The target is the sulfurtransferase complex subunit TusC from Simiduia: MKTTLFLFRHSPSAGDYAKEGLDALLATAAFEQKVIPVFIGDGVLQLNTGMALNNLNLPNIEKQLNALPLYDVETLYVHKPSFEQLGVATHSTNIHWLSDEGLCNLLEQADQVLTF

The starting binder is a nanobody, numbered sequentially along its chain: QVQLQESGGGLVQPGGSLRLSCAASGFTLSSYDNRWYRQAPGEEREFVAFIPELVDGTNYADSVKGRFTISRDNGKNTLYLQMNSLKPEDTAVYFCVASGGRRDRSWGQGTQVTVSS

Predicted complex (target, then binder):
Amino acid sequence: MKTTLFLFRHSPSAGDYAKEGLDALLATAAFEQKVIPVFIGDGVLQLNTGMALNNLNLPNIEKQLNALPLYDVETLYVHKPSFEQLGVATHSTNIHWLSDEGLCNLLEQADQVLTF
Amino acid sequence: QVQLQESGGGLVQPGGSLRLSCAASGFTLSSYDNRWYRQAPGEEREFVAFIPELVDGTNYADSVKGRFTISRDNGKNTLYLQMNSLKPEDTAVYFCVASGGRRDRSWGQGTQVTVSS
């Protein structure tokens, strides 16, 4: 089965990268392909429940993230060093934490990597 | 025929231990994401533990961290959940799941765990 990795590295405030990436992820999952959402760098801000970020562009992103389980995308993969450096709070309950080595291994095993 | 069959549930006192098993037939567990869920009466199904297909490591719900351990024996094609220091709030039907994508999911029928004095 083909596995597509969606690598989110941009802040939700940085244009439409997050929205476009989540749109593409949902479309790919709808065709019954295995998709893995990975959040690294400023991309981890897409998971933030902080009030300041929620007042910017997060309502649409939060709606898309909440739709993921309906497409059987139940685990978010988050780069732990990035998350700890940014100090964000998240209410997501099914996170798999990636070390640098774990991220490298995942990138090597995926059939396709799309960056947003 | 693809099947997942849970076993090992039962009645146990608080502080006790149980080991759940989930035997797979018709497919190879290690080629899929493997998860345990639980559902108490009148509640929504809750994530418990996870072994990803493509990366090393395991994940647990905060409510079970340090008490439960997920593992797999590839030779027996069987997923396990070791449950220690059981509490009344762990009472639920426990389900194993293997998943490869949106419509490539297999669920077991569940096994009852009851923690009561």

All structures here are computed, and each mutation's effect is inferred from them rather than measured.

Once F50D and E53R are made in CDR2, the binder is predicted to grip the target more tightly, and this variant becomes the working design. F50 rested against the target's T75, which the smaller aspartate only grazes. Position 53 trades a salt bridge with the target's K34 for a hydrogen bond to its T3. Meanwhile, the binder's R35 gives up its hydrogen bond to T75 and forms a salt bridge with the target's D72. This new pairing may help, but the gain cannot be assigned to either mutation alone.

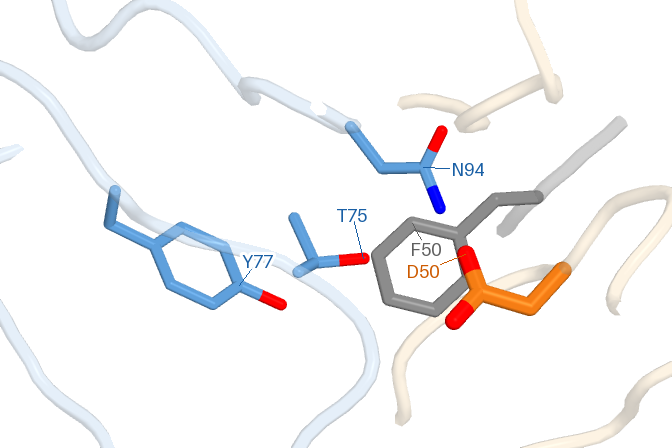
F50D is shown with the old side chain in gray, the new one in orange and the target's T75, Y77 and N94 in blue. The close-ups each come from a single predicted structure, whose polar contacts are dashed; the text follows the consensus of the predictions, so the two can differ.

The G101K variant should bind far less tightly than the working design, and it is set aside. The CDR3 glycine lies at the edge of contact with the target's D72. A lysine might seem a natural partner for that acid, yet no reliable complex emerges, perhaps because the loop needs glycine's small size or flexibility.

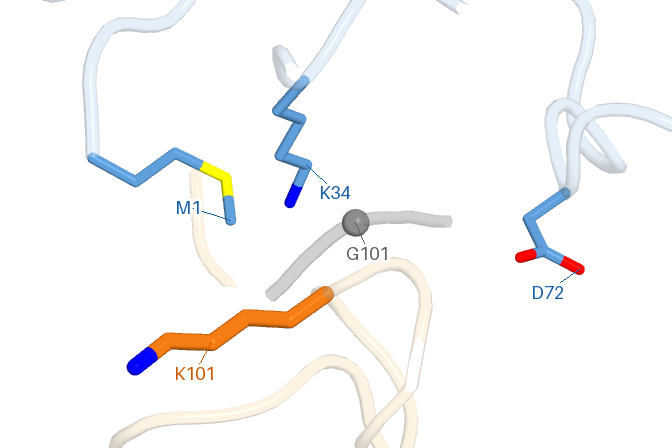
G101K is shown with the target's M1, K34 and D72.

With T58V and R103S, the binder is expected to bind about as strongly as the working design, which stays unchanged. In CDR2, valine only brushes the target's H96, as threonine did. In CDR3, serine still lies against the target's E32 but cannot keep the arginine's salt bridge, suggesting that this charge pair is dispensable.

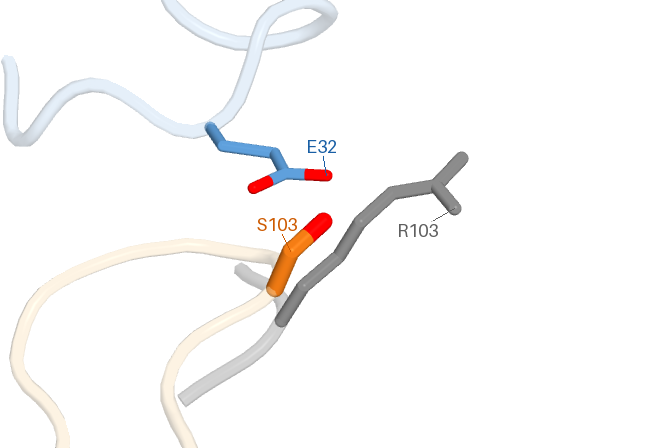
R103S is shown with the target's E32.

Introduced into CDR3, R105Y is a large setback for predicted binding and is dropped. The arginine forms a salt bridge with the target's D72, which an uncharged tyrosine cannot reproduce. The variant has no dependable pose, so this pairing probably matters more than the one at E32.

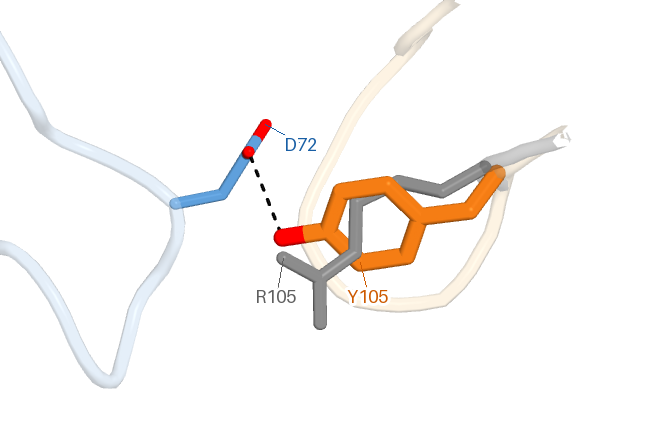
R105Y is shown with the target's D72.

The G101I variant loses much of its predicted affinity and is discarded. A branched hydrophobic side chain replaces the glycine beside the target's D72, and the binder's placement becomes uncertain. Since lysine fares similarly, bulk or backbone restriction is a likelier cause than charge.

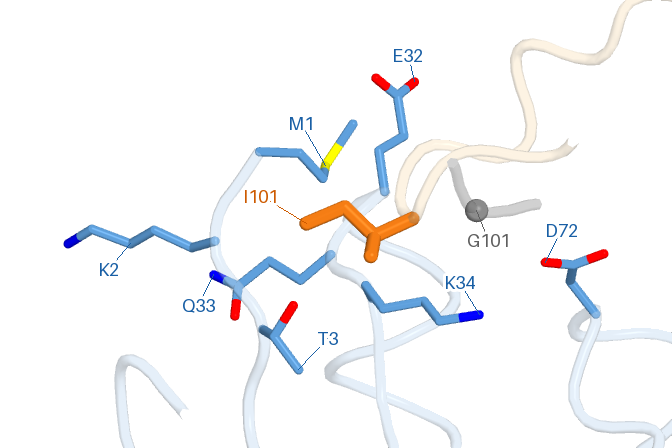
G101I is laid onto the earlier design's pose, with target residues including E32, K34 and D72.

Once D50K is made, the modelled grip is far looser, so the aspartate stays. It has only marginal contact with the target's T75, and the lysine variant yields no trustworthy pose, so contacts explain little. One possibility is that a positive charge is unwelcome on a binder face that already carries R35.

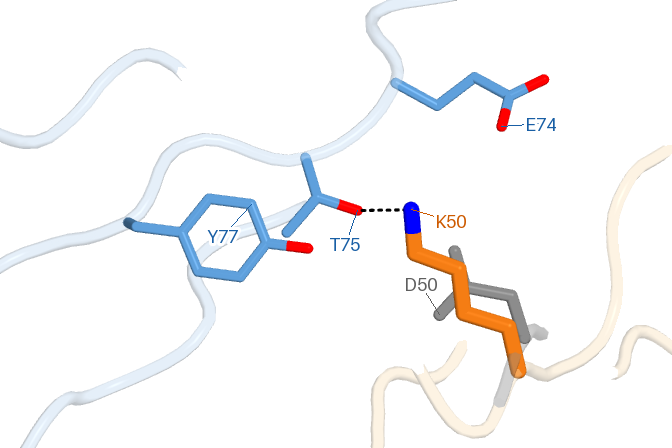
D50K is shown with the target's E74, T75 and Y77.

The variant combining G100V and R102Q should bind much less tightly and is not kept. In CDR3, G100 skims the target's M1 and K34, while R102 leans on its Y71. No convincing complex remains. Crowding by valine or weaker packing against the aromatic ring could each be responsible.

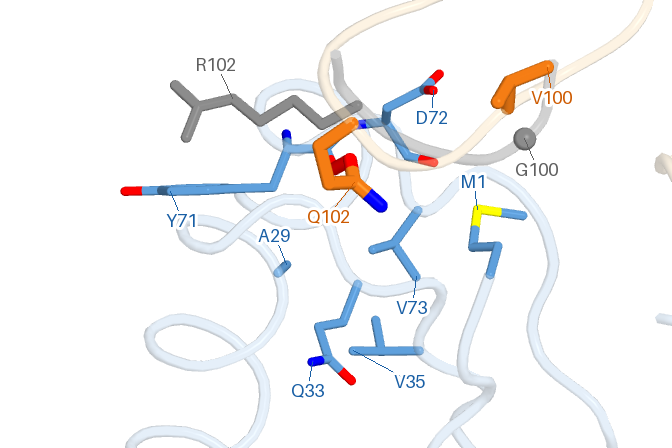
G100V and R102Q are shown with target residues including M1, A29, Y71 and D72.

With D50I and S99D, the binder is predicted to bind far more weakly, and both are rejected. D50 sits at the fringe of the target's T75, and S99 in CDR3 hydrogen-bonds to the target's D72. The variant cannot be placed reliably. An aspartate facing D72 would plausibly be repelled, although the isoleucine may share the blame.

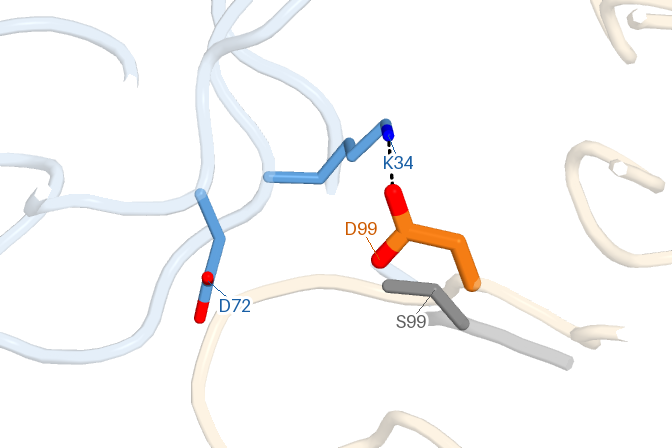
S99D is shown with the target's K34 and D72.

Introduced together, P52I and R103L improve predicted binding and enter the working design. In CDR2, isoleucine keeps proline's light touch on the target's Y77 and just reaches its K34. Leucine gives up the salt bridge with the target's E32 and grazes its A30. The binder's R53 now also rests on the target's M1 and makes a backbone hydrogen bond with K34. Neither new side chain packs extensively, so the benefit may come from a resettling of the loops.

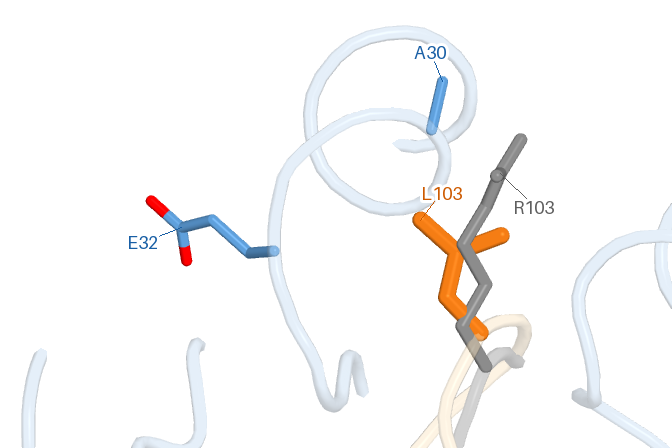
R103L is shown with the target's A30 and E32.

The L54I variant gains a great deal of predicted affinity and becomes the working design. The CDR2 leucine lay against the target's T3 and Q109. Isoleucine keeps those neighbors and also packs against I36, L106 and A110, a nonpolar patch where strand meets helix. The two side chains are the same size, so the gain probably comes from shape, with branching nearer the backbone fitting this patch better.

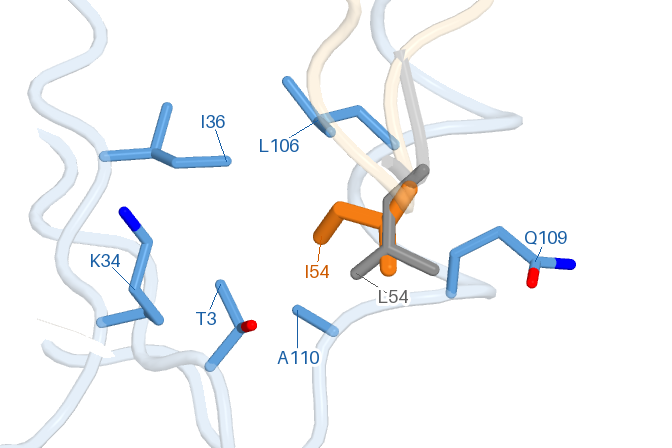
L54I is shown with the target's T3, K34, I36, L106, Q109 and A110.

Once N59D and L103G are made, the binder is expected to hold the target far more loosely, and neither is retained. In the working design, N59 of CDR2 sits against the target's T75 and H96 and hydrogen-bonds to its Y77 and H96, while L103 now rests on the target's E32. The variant has no settled pose. Aspartate lacks the amide's hydrogen-bond donor and glycine removes a packing surface, and either loss could matter.

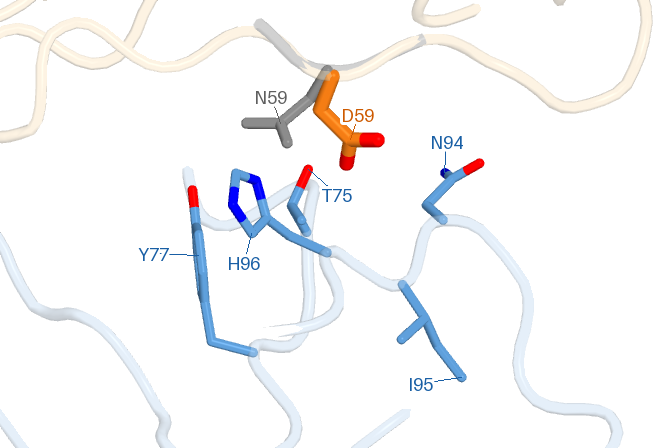
N59D is laid onto the earlier design's pose, with target residues including T75, Y77 and H96.

The variant with R102P and L103P should bind less tightly and is passed over. The prolines still lie against the target's Y71 and E32, respectively, but the hydrogen bond from R102 to the backbone of the target's A30 disappears. That loss, or the stiffening of CDR3 by adjacent prolines, may account for the decline.

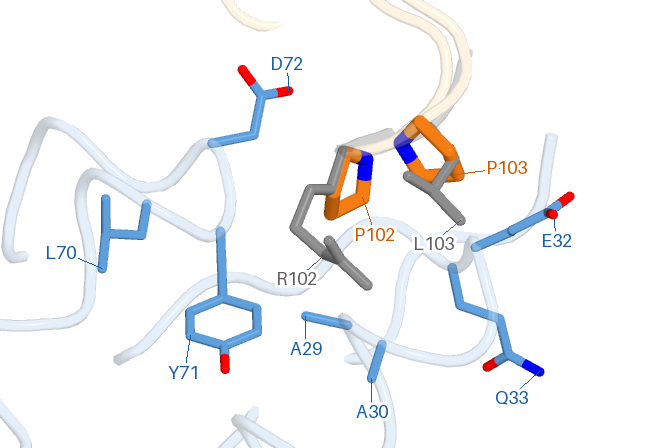
R102P and L103P are shown with target residues including A30, E32 and Y71.

With V55I and N59T, computed binding is far weaker, and the working design stands. In CDR2, isoleucine extends the valine's packing from the target's Y77 to its H96 and L106. Threonine touches the target's T75 and N94 but loses the asparagine's hydrogen bonds to Y77 and H96, and the binder's R53 lets go of the target's M1. The extra packing apparently does not make up for these losses.

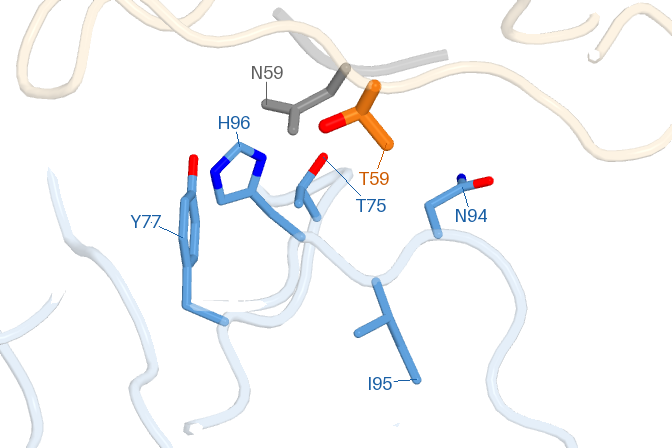
N59T is shown with target residues including T75, Y77, N94 and H96.

Introduced into CDR1, D33E and R35K are a severe setback for predicted binding and are abandoned. The binder's D33 and R35 form salt bridges with the target's K34 and D72, respectively. Both mutations preserve charge, yet no credible complex results. Each original side chain also lies near a target residue of like charge, so exact reach and geometry may be critical for one or both.

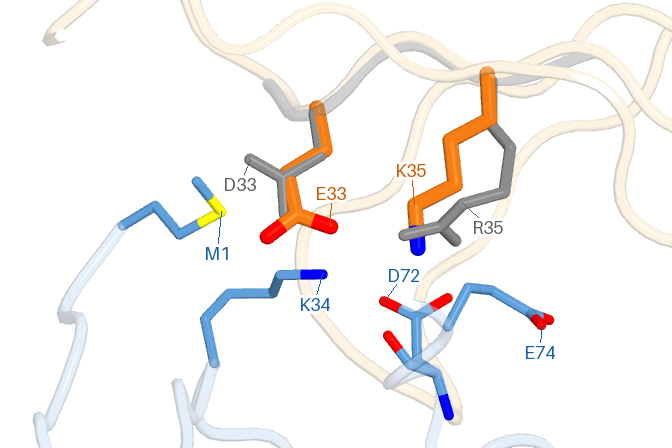
D33E and R35K are laid onto the earlier design's pose, with the target's M1, K34, D72 and E74.

The variant carrying I52Y and R105N suffers a large loss of predicted affinity and is not adopted. I52 lightly touches the target's I36 and Y77, where tyrosine may be too large, and asparagine cannot keep R105's salt bridge to the target's D72. The pose is unreliable, as with R105Y, so losing the arginine could be explanation enough.

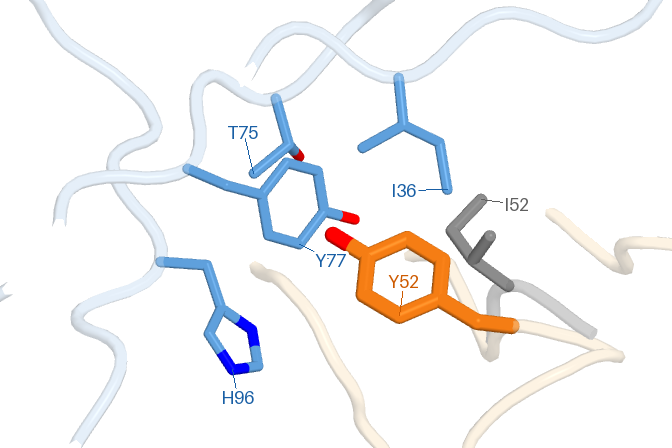
I52Y is laid onto the earlier design's pose, with the target's I36, T75, Y77 and H96.

Once G101K is made in the current working design, the predicted grip is again far looser, and glycine stays. It now borders the target's E32 and K34 as well as D72, and the lysine variant still finds no clear placement. The gains made elsewhere do not seem to relax this position's requirements.

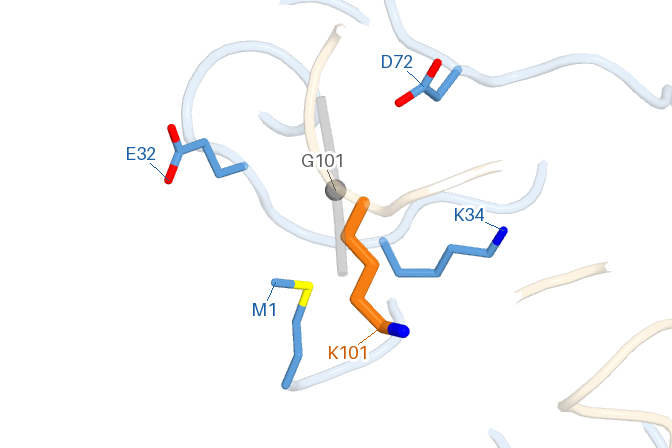
G101K is shown with the target's M1, E32, K34 and D72.

The G100E variant should bind far less tightly and is set aside. Where glycine only skirted the target's M1, E32 and K34, glutamate packs against M1 and hydrogen-bonds to its backbone. However, the binder's R35 loses its packing on the target's E74. The new contacts do not explain the drop, though a side chain here may disturb the surrounding fit.

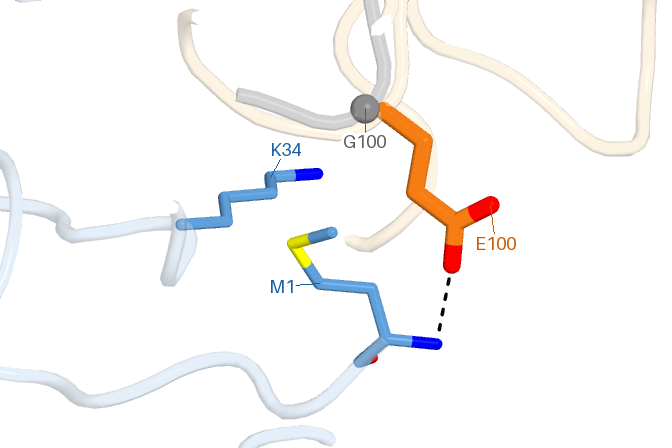
G100E is shown with the target's M1 and K34.

With N59T and G101Q, the binder is predicted to bind much more weakly, and both are discarded. Threonine replaces the asparagine that bonds to the target's Y77 and H96, and glutamine replaces the glycine near its E32, K34 and D72. No well-defined complex is obtained. Earlier changes at both positions accompanied large losses, so either could be at fault.

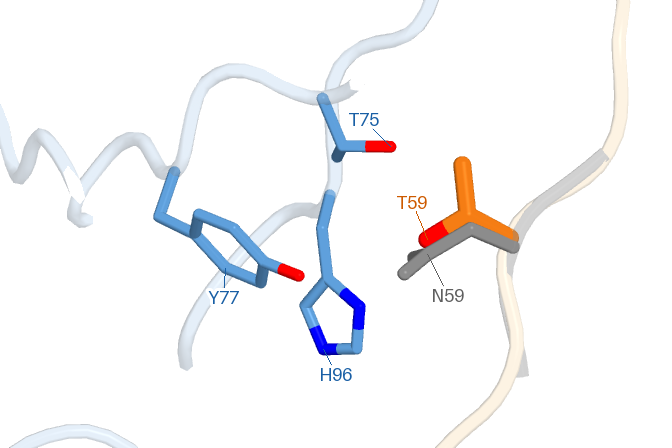
N59T is laid onto the earlier design's pose, with the target's T75, Y77 and H96.

The best design overall carries F50D, P52I, E53R, L54I and R103L, and is predicted, with a confidently modelled interface, to bind far better than the starting nanobody: QVQLQESGGGLVQPGGSLRLSCAASGFTLSSYDNRWYRQAPGEEREFVADIIRIVDGTNYADSVKGRFTISRDNGKNTLYLQMNSLKPEDTAVYFCVASGGRLDRSWGQGTQVTVSS

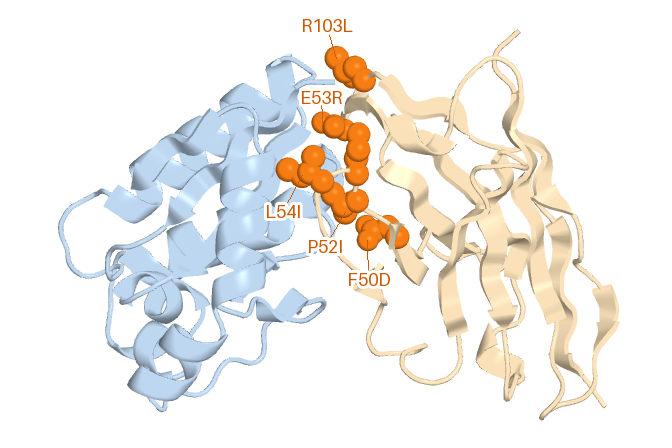
The final complex is shown with the target in pale blue, the binder in pale orange and the side chains that differ from the start as orange spheres.

Against TusC, the predictions favor a close hydrophobic fit beside a precise polar network. Isoleucine at binder position 54 suits the target patch around I36, L106 and A110, and is the clearest gain from a single mutation. The target's D72 is best met by the binder's R35, S99 and R105, and its K34 by D33. The binder's N59 supplies hydrogen bonds to the target's Y77 and H96, R53 engages its M1 and T3, and R102 its A30 and Y71, although these binder positions were only changed alongside others. Framework residues Y37 and F47 rest against the target's E74 and were never varied.

The predictions also favor aspartate over lysine at binder position 50 and glycine at 100 and 101, while 103 needs no positive charge. They argue against adding side chains at those glycines, removing the arginine at 105, placing prolines at both 102 and 103, or assuming that a salt bridge survives any substitution that preserves its charge.